The target was a bacterial MoaF-like domain-containing protein.

Target sequence: MSNAFPGVGHRYFVDFQAFRVELDFASETSLTYYNLDQSGNKVGSETVTIKVEAITDGIFLVTWQESDKTTVVHIEDYVRNTIVTNITASDLTFDQFHGTFRQLP

Starting minibinder sequence: HPLTPEERAQRKRKELYKLYYPLMIDGARKEVAEQRAAGIGADLSEEEELAEIQRVFKKTFQGFLAKLRAAEQ

The predicted pose of the binder on its target:
């Protein structure tokens, strides 16, 4: 069995600088993400079915497709608390953001 | 090393995200609130409201960015 995904049952604040989100991992297959306003309040959300794979100890590939067909690939590094998101929009525009994350109480 | 065209385009999109993302997510929140005040979706739960806000935001934000990119050409 590969390294167990440490995110299950936890919520994370993620700062990509250009925007901020909260990630709430209900299971290895279910994530709800929230857009956050400047005060950190939840403003929008979507629950998605995810796939999680360990890349190496403490670093995970997390992937999903959103209802509008946006495709998201995360590299989540739980050793360094860094994250890379790769977002391919429905019009095939590609954006990559680097950020940090911390577990919320 | 000078930026490639692809690197320049990505920098531009990040600048547009930084500038417009908070404005447009707030706009989506206000639009959903107006619809609910008019009776459309008045019985949505809190979680359903957040999902509706996200749906409105994604529709408008992607359309807005596409218009900005087209206008630059």
């Amino acid at each position: 069995m590969s390294n167990a995904f440490p995110g299950v049952g936890h919520r994370y604040f993620v700062d990509f600088q250009a925007f901020r989100v909260e990630l709430d991992f209900a299971s290895e297959t279910s994530l709800t993400y929230y857009n956050l306003d400047q005060s950190g309040n939840k403003v929008g959300s979507e629950t998605v079915t995810i796939k999680v794979e360990a890349i190496t100890d403490g670093i995970f590939l997390v992937t999903w497709q959103e209802s509008d067909k946006t495709t998201v690939v995360h590299i989540e590094d739980y050793v360094r608390n860094t994250i890379v998101t790769n977002i391919t929009a429905s019009d095939l525009t590609f954006d990559q953001f680097h950020g940090t994350f911390r577990q919320l109480p | 090393h000078p930026l490639t065209p692809e690197e320049r385009a990505q920098r531009k999109r990040k600048e547009l995200y930084k500038l417009y993302y908070p404005l447009m997510i707030d706009g989506a929140r206000k639009e959903v609130a107006e619809q609910r005040a008019a009776g459309i979706g008045a019985d949505l739960s809190e979680e359903e409201e957040l999902a509706e806000i996200q749906r409105v935001f994604k529709k408008t934000f992607q359309g807005f960015l596409a218009k900005l990119r087209a206008a630059e050409q």

All structures and outcomes described here were computed from predictions of the binding interface, and none was measured.

## Step 1: Y21L, I25A and K58D

The variant carrying Y21L, I25A and K58D seemed, in prediction, to bind far less strongly than the starting design, which remained the template for further changes. In the binder's first helix, Tyr21 had rested against target Phe19 and hydrogen-bonded to Asn35, while Ile25 covered target Asn35 and Val43. In the second helix, Lys58 had formed salt bridges with target Glu46, Glu66 and Asp68. The variant could not be placed reliably on the target. Repulsion between aspartate and that acidic cluster was a plausible cause, though the other changes may have contributed.

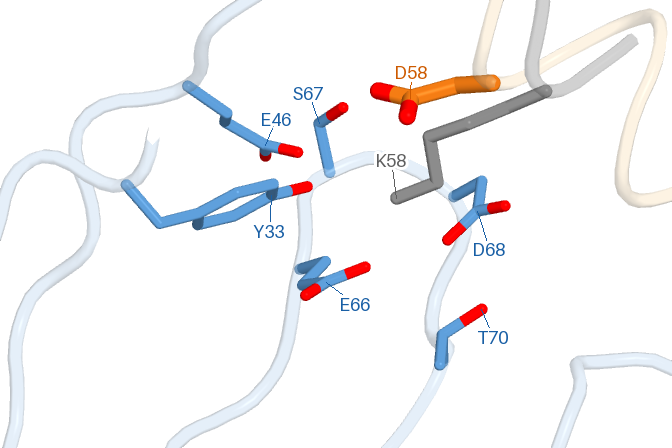
K58D near target Glu46, Glu66 and Asp68, with the variant laid onto the template's pose (old side chain gray, new one orange, target residues blue). The close-ups each come from a single predicted structure, whose polar contacts are dashed; the description keeps to bonds found in a majority of the models.

## Step 2: A51Q, K58N and R69Y

Should A51Q, K58N and R69Y be made together, the prediction ran, recognition of the target would deteriorate. Binder Asn58 still lay against target Asp68 but lacked the lysine's salt bridges, and binder Gln54 lost its hydrogen bond to target Tyr33. Position 51 only grazed target Ser45 before and after, while Tyr69 settled against target Thr93. The missing charge at 58 was the likeliest explanation, although it was not isolated. None of the changes was kept.

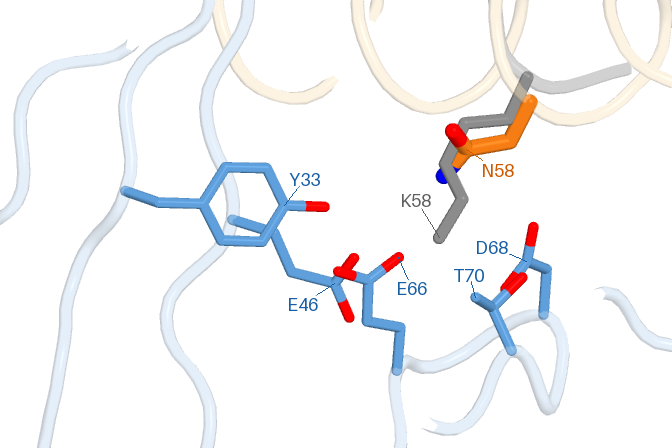
K58N with target Tyr33, Glu46, Glu66 and Asp68.

## Step 3: I25L

I25L was likely an improvement in predicted binding, and the variant became the template. Binder Leu25 lay against target Asn35 and Val43, just as isoleucine had, so no new partner explained the gain. Leucine branches farther from the backbone and generally suits a helix better, which may have let it sit more comfortably on the same strand residues.

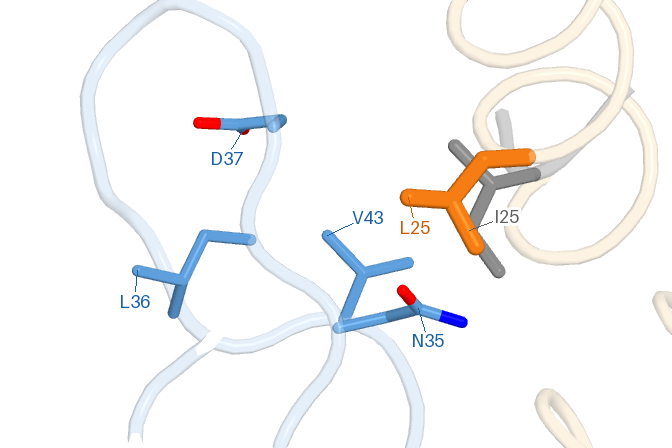
I25L with target Asn35, Leu36, Asp37 and Val43.

## Step 4: Q54K

Q54K rendered the binder far less potent in predicted binding and was set aside. From the second helix, Gln54 had hydrogen-bonded to target Tyr33 and Asn35 and fitted against Gly44 and Ser45. No dependable complex emerged with lysine. An amide can both donate and accept hydrogen bonds, whereas the longer, charged lysine only donates, and it probably suited this neutral polar site poorly.

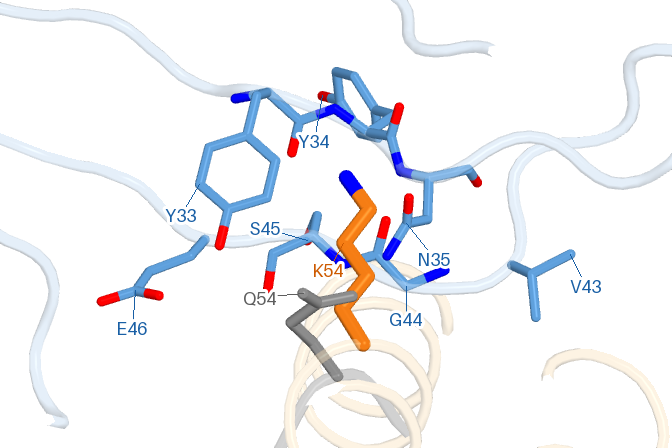
Q54K laid onto the template's pose, beside target Tyr33, Asn35, Gly44 and Ser45.

## Step 5: R69Y

For the R69Y variant, the modelled interface bound about as well as before, and the template stood. Near the end of the template's second helix, Arg69 had made a salt bridge with target Asp91 and a hydrogen bond to Thr93. Tyrosine kept no lasting contact. The arginine's interactions therefore appeared dispensable, perhaps because water competes well for polar groups at an interface's edge.

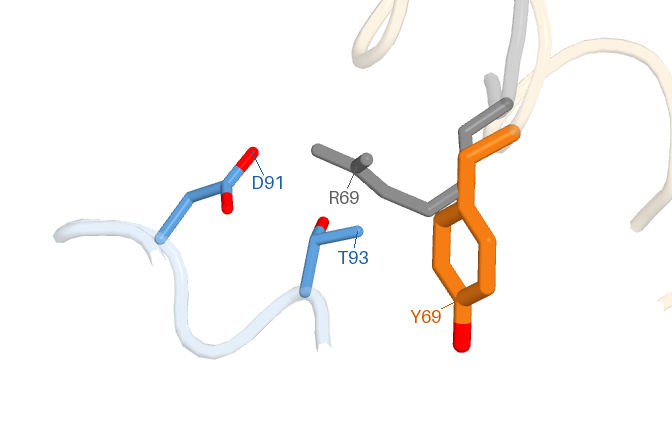
R69Y with target Asp91 and Thr93.

## Step 6: K58I

The K58I variant seemed, as modelled, to bind far less strongly than the template and was dropped. Isoleucine gave up the salt bridges to target Glu46, Glu66 and Asp68 and found no stable partner, while binder Tyr21 ceased to pack against target Asn35. Made alone, this change supported what the combined changes had suggested: the acidic cluster favored a positive charge opposite it.

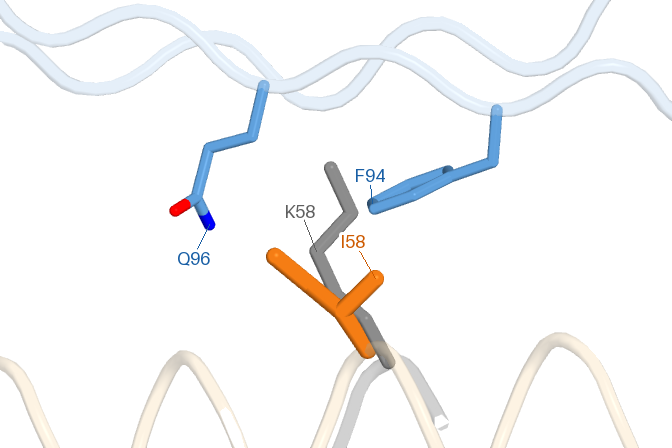
K58I with the old binder laid onto the new pose, showing target Phe94 and Gln96.

## Step 7: R29I

Were R29I made, recognition was predicted to deteriorate sharply, so arginine stayed. Arg29, in the binder's first helix, had leaned on target Val43, and the variant had no trustworthy bound position. That contact alone hardly explained so large a loss. A short, branched side chain may have lacked the reach, or the charge, useful here.

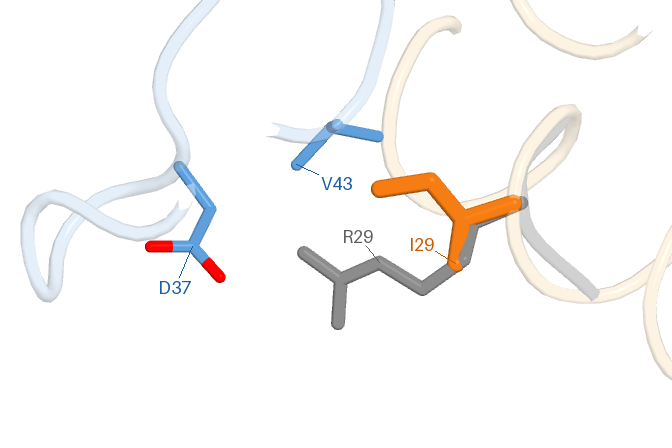
R29I laid onto the template's pose, beside target Asp37 and Val43.

## Step 8: F57I

F57I was likely a large setback for computed binding and was not adopted. Phe57, in the binder's second helix, had only brushed target Asn35, yet with isoleucine the placement of the binder became uncertain. The contacts with the target did not account for this result.

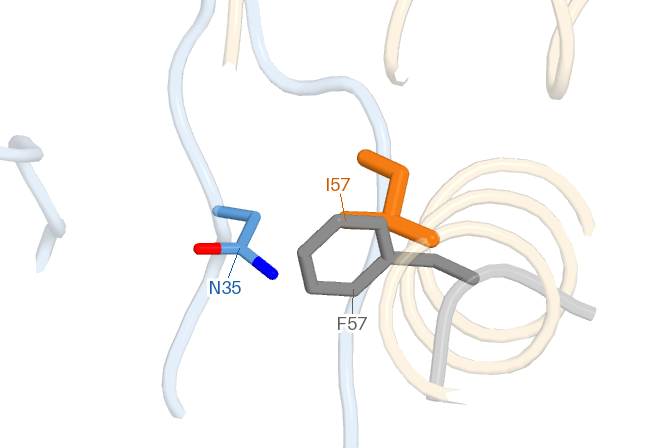
F57I laid onto the template's pose, beside target Asn35.

## Step 9: R13H

R13H left the binder's predicted potency about where it was, and the template kept arginine. In the first helix, the salt bridge from Arg13 to target Asp95 gave way to a hydrogen bond from histidine, while binder Tyr17 lost its own hydrogen bond to that aspartate. A polar partner for Asp95 apparently sufficed at this position, even without a salt bridge.

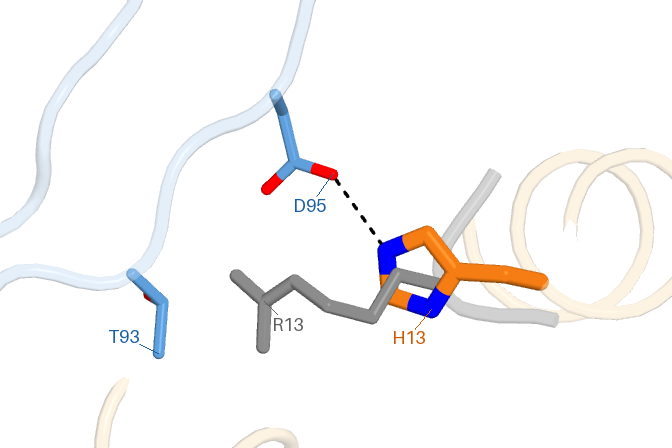
R13H with target Thr93 and Asp95.

## Step 10: Y20W, Y21F and Q62F

For the variant with Y20W, Y21F and Q62F, the computed interface bound much as the template's did, and the changes were not carried forward. Binder position 20 had no persistent target contact with either ring. Phe21 preserved the packing against target Phe19 and Asn35 but lacked the hydroxyl that had bonded to Asn35, and Phe62 gave up glutamine's hydrogen bond to target Ser90. Unless the changes offset one another, neither bond contributed much.

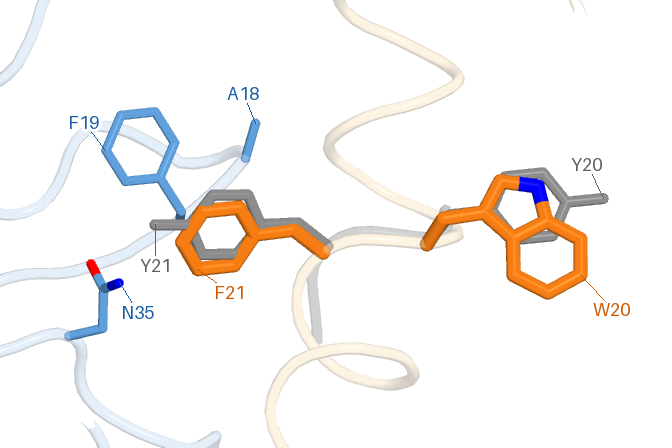
Y21F and Y20W with target Ala18, Phe19 and Asn35.

## Step 11: F57S

The F57S variant seemed, in prediction, to bind about as strongly as the template, which was retained. Serine lost the faint contact with target Asn35. Elsewhere, binder Glu47 and Gln62 gained hydrogen bonds to target Tyr34 and Asp68, respectively, and binder Arg69 lost its salt bridge to target Asp91. Since serine was tolerated, the result with isoleucine probably reflected something about that side chain, perhaps its branched bulk, more than a need for an aromatic ring.

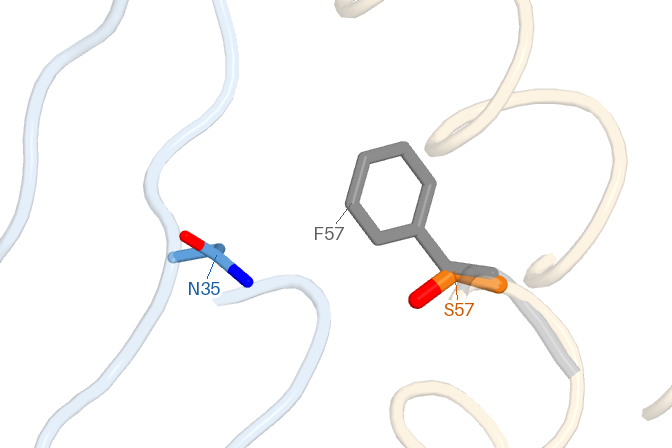
F57S with target Asn35.

## Step 12: Q54T

With Q54T, recognition of the target was predicted to improve, and this variant became the template. Binder Thr54 kept the hydrogen bond to target Asn35 and the packing against Tyr33, Gly44 and Ser45, but exchanged the bond to Tyr33 for one to the Ser45 backbone. A shorter polar side chain may have fitted these strands more closely. The gain came although binder Tyr21 and Leu50 no longer packed against target Asn35 and Lys42, respectively, and Gln62 lost its bond to target Ser90.

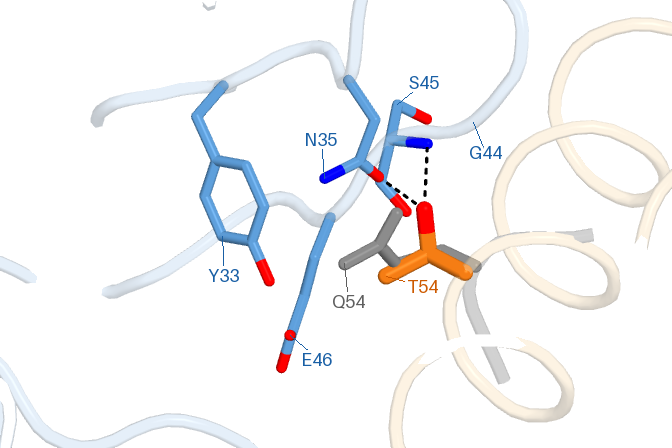
Q54T with target Tyr33, Asn35, Gly44 and Ser45.

## Step 13: R13F, P22V and Q62E

Together, R13F, P22V and Q62E were likely a severe setback for predicted binding, and all were discarded. In the template, Arg13 had paired with target Asp95, Pro22 had rested on target Gln38, and Gln62 had skimmed target Ala89 and Asp91. The variant gave no reliable bound arrangement. Phenylalanine offered the aspartate no polar partner, replacing proline could have reshaped the first helix, and glutamate may have been repelled by Asp91, but these effects could not be separated.

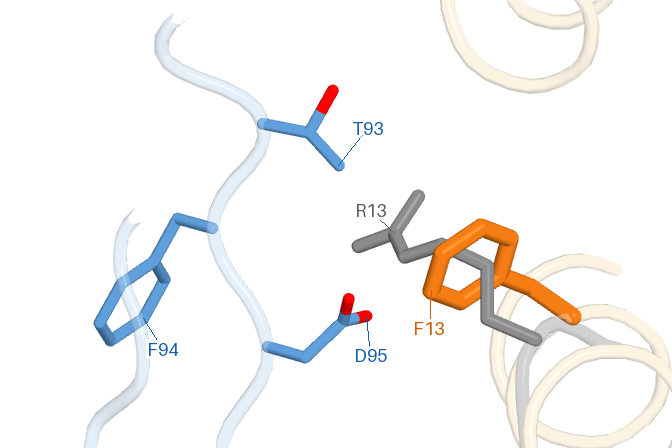
R13F laid onto the template's pose, beside target Thr93, Phe94 and Asp95.

## Step 14: K14E, A51M and K58R

K14E, A51M and K58R rendered the binder less potent in modelled binding, leaving the template unchanged. Binder Arg58 preserved the salt bridges to the acidic cluster and added hydrogen bonds to target Tyr33 and Ser67. However, Glu14 lost the lysine's packing against target Phe97, and Met51 remained at the fringe of target Ser45. Binder Tyr17 also parted from target Phe19, and Thr54 lost its packing against target Tyr33 and its bond to Asn35. These losses may have outweighed the new bonds, though no single change could be blamed.

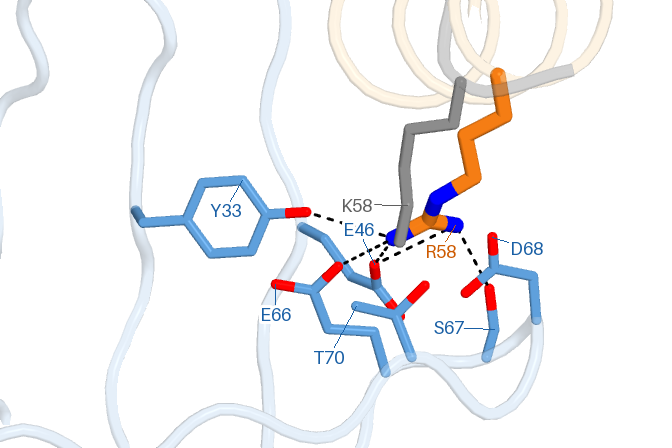
K58R with target Tyr33, Glu46, Glu66, Ser67 and Asp68.

## Step 15: I53Y

For the I53Y variant, the predicted interface bound worse, so isoleucine stayed. Either side chain reached from the second helix to target Val43 and Gly44. With tyrosine, however, neighboring Thr54 lost its packing against target Tyr33 and its bond to Asn35, and binder Tyr17 left target Phe19. The larger ring may have shifted the binder, at a cost that new contacts, such as Leu65 against target Thr93, did not repay.

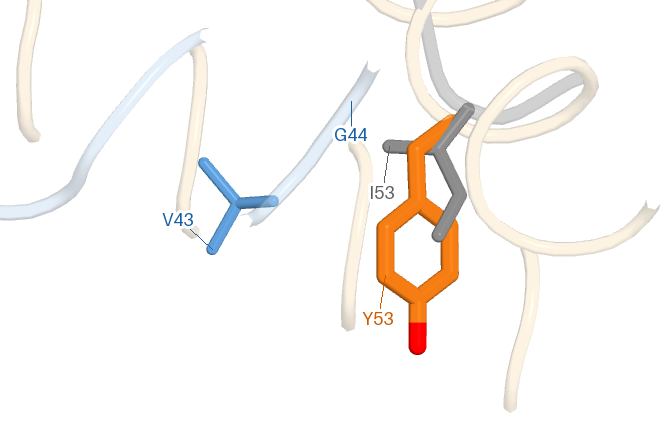
I53Y with target Val43 and Gly44.

## Step 16: L50E

The L50E variant seemed, by computation, to bind less strongly than the template and was not kept. Leu50, in the binder's second helix, had covered target Tyr34, Val43 and Gly44. Glutamate preserved the main-chain hydrogen bond with target Ser45 and added a bond to the Gly44 backbone, but no longer covered Tyr34 or Val43. Binder Thr54 also lost its packing against Ser45. A carboxylate, costly to strip of water, was probably a poor substitute for nonpolar contact here.

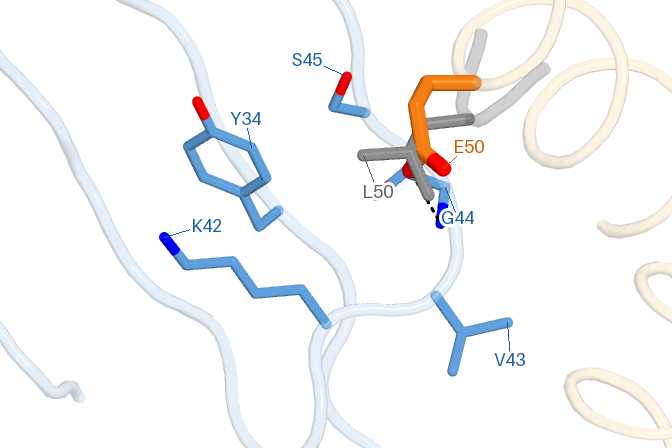
L50E with target Tyr34, Val43, Gly44 and Ser45.

## Step 17: Q10R, Y21I and T54N

Were Q10R, Y21I and T54N made together, recognition was expected to improve, and all three entered the template. Binder Asn54 hydrogen-bonded to target Tyr33 and Asn35, as glutamine once had, but from a shorter side chain. Ile21 kept contact with target Phe19 without bonding to Asn35, and Arg10 only grazed target Phe94 and Asp95.

Elsewhere, binder Arg13 gained packing against target Thr93 and a bond to the Phe94 backbone, Arg29 formed a salt bridge with target Asp37, and Tyr17 lost contact with target Phe19. The benefit could not be assigned to any one change.

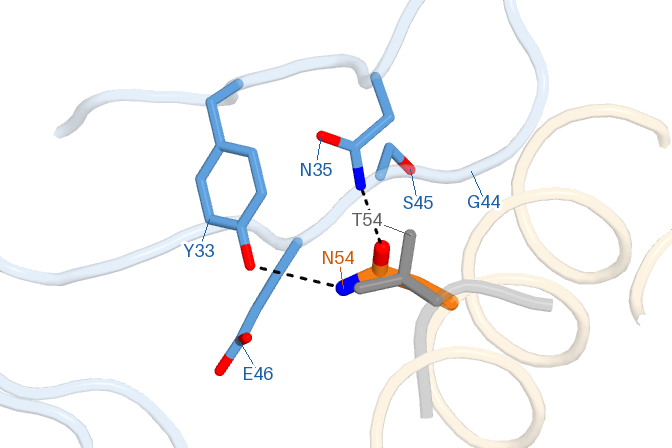
T54N with target Tyr33, Asn35, Gly44 and Ser45.

## The final design

The variant from step 17 ranked highest overall and was predicted to bind far better than the starting design, with a confidently modelled interface. It differed from the start by Q10R, Y21I, I25L and Q54N.

Final sequence: HPLTPEERARRKRKELYKLYIPLMLDGARKEVAEQRAAGIGADLSEEEELAEINRVFKKTFQGFLAKLRAAEQ

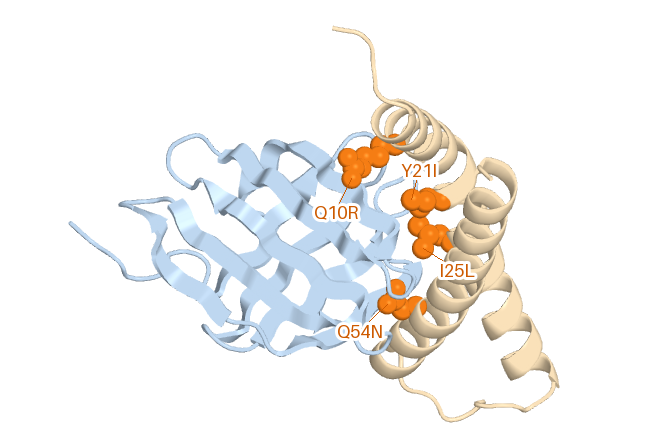
The whole final complex, with the target pale blue, the binder pale orange and the side chains that differ from the start as orange spheres.

## What the predictions favored

On the binder's second helix, the predictions favored lysine at 58, facing target Glu46, Glu66 and Asp68. Arginine kept those salt bridges but was tried only within a combination that fared worse. Position 54 did best with a short, neutral polar side chain, threonine or asparagine, able to bond to target Asn35. Beside it, aliphatic Leu50 and Ile53 were preferred over the target's Val43 and Gly44.

On the first helix, the predictions favored leucine at 25 against target Asn35 and Val43, and arginine at 29 near target Val43 and Asp37. Position 21 appeared to need nonpolar contact with target Phe19 more than a hydroxyl, and position 13 accepted arginine or histidine opposite target Asp95. Binder Lys14 and Tyr17 covered target Phe97, though neither was varied alone.

The changes to avoid were removing the positive charge at 58, placing lysine at 54, glutamate at 50 or tyrosine at 53, and introducing isoleucine at 29 or 57. An added hydrogen bond did not by itself promise better predicted binding, and the single changes that helped were modest adjustments of shape that kept each position's polar or nonpolar character.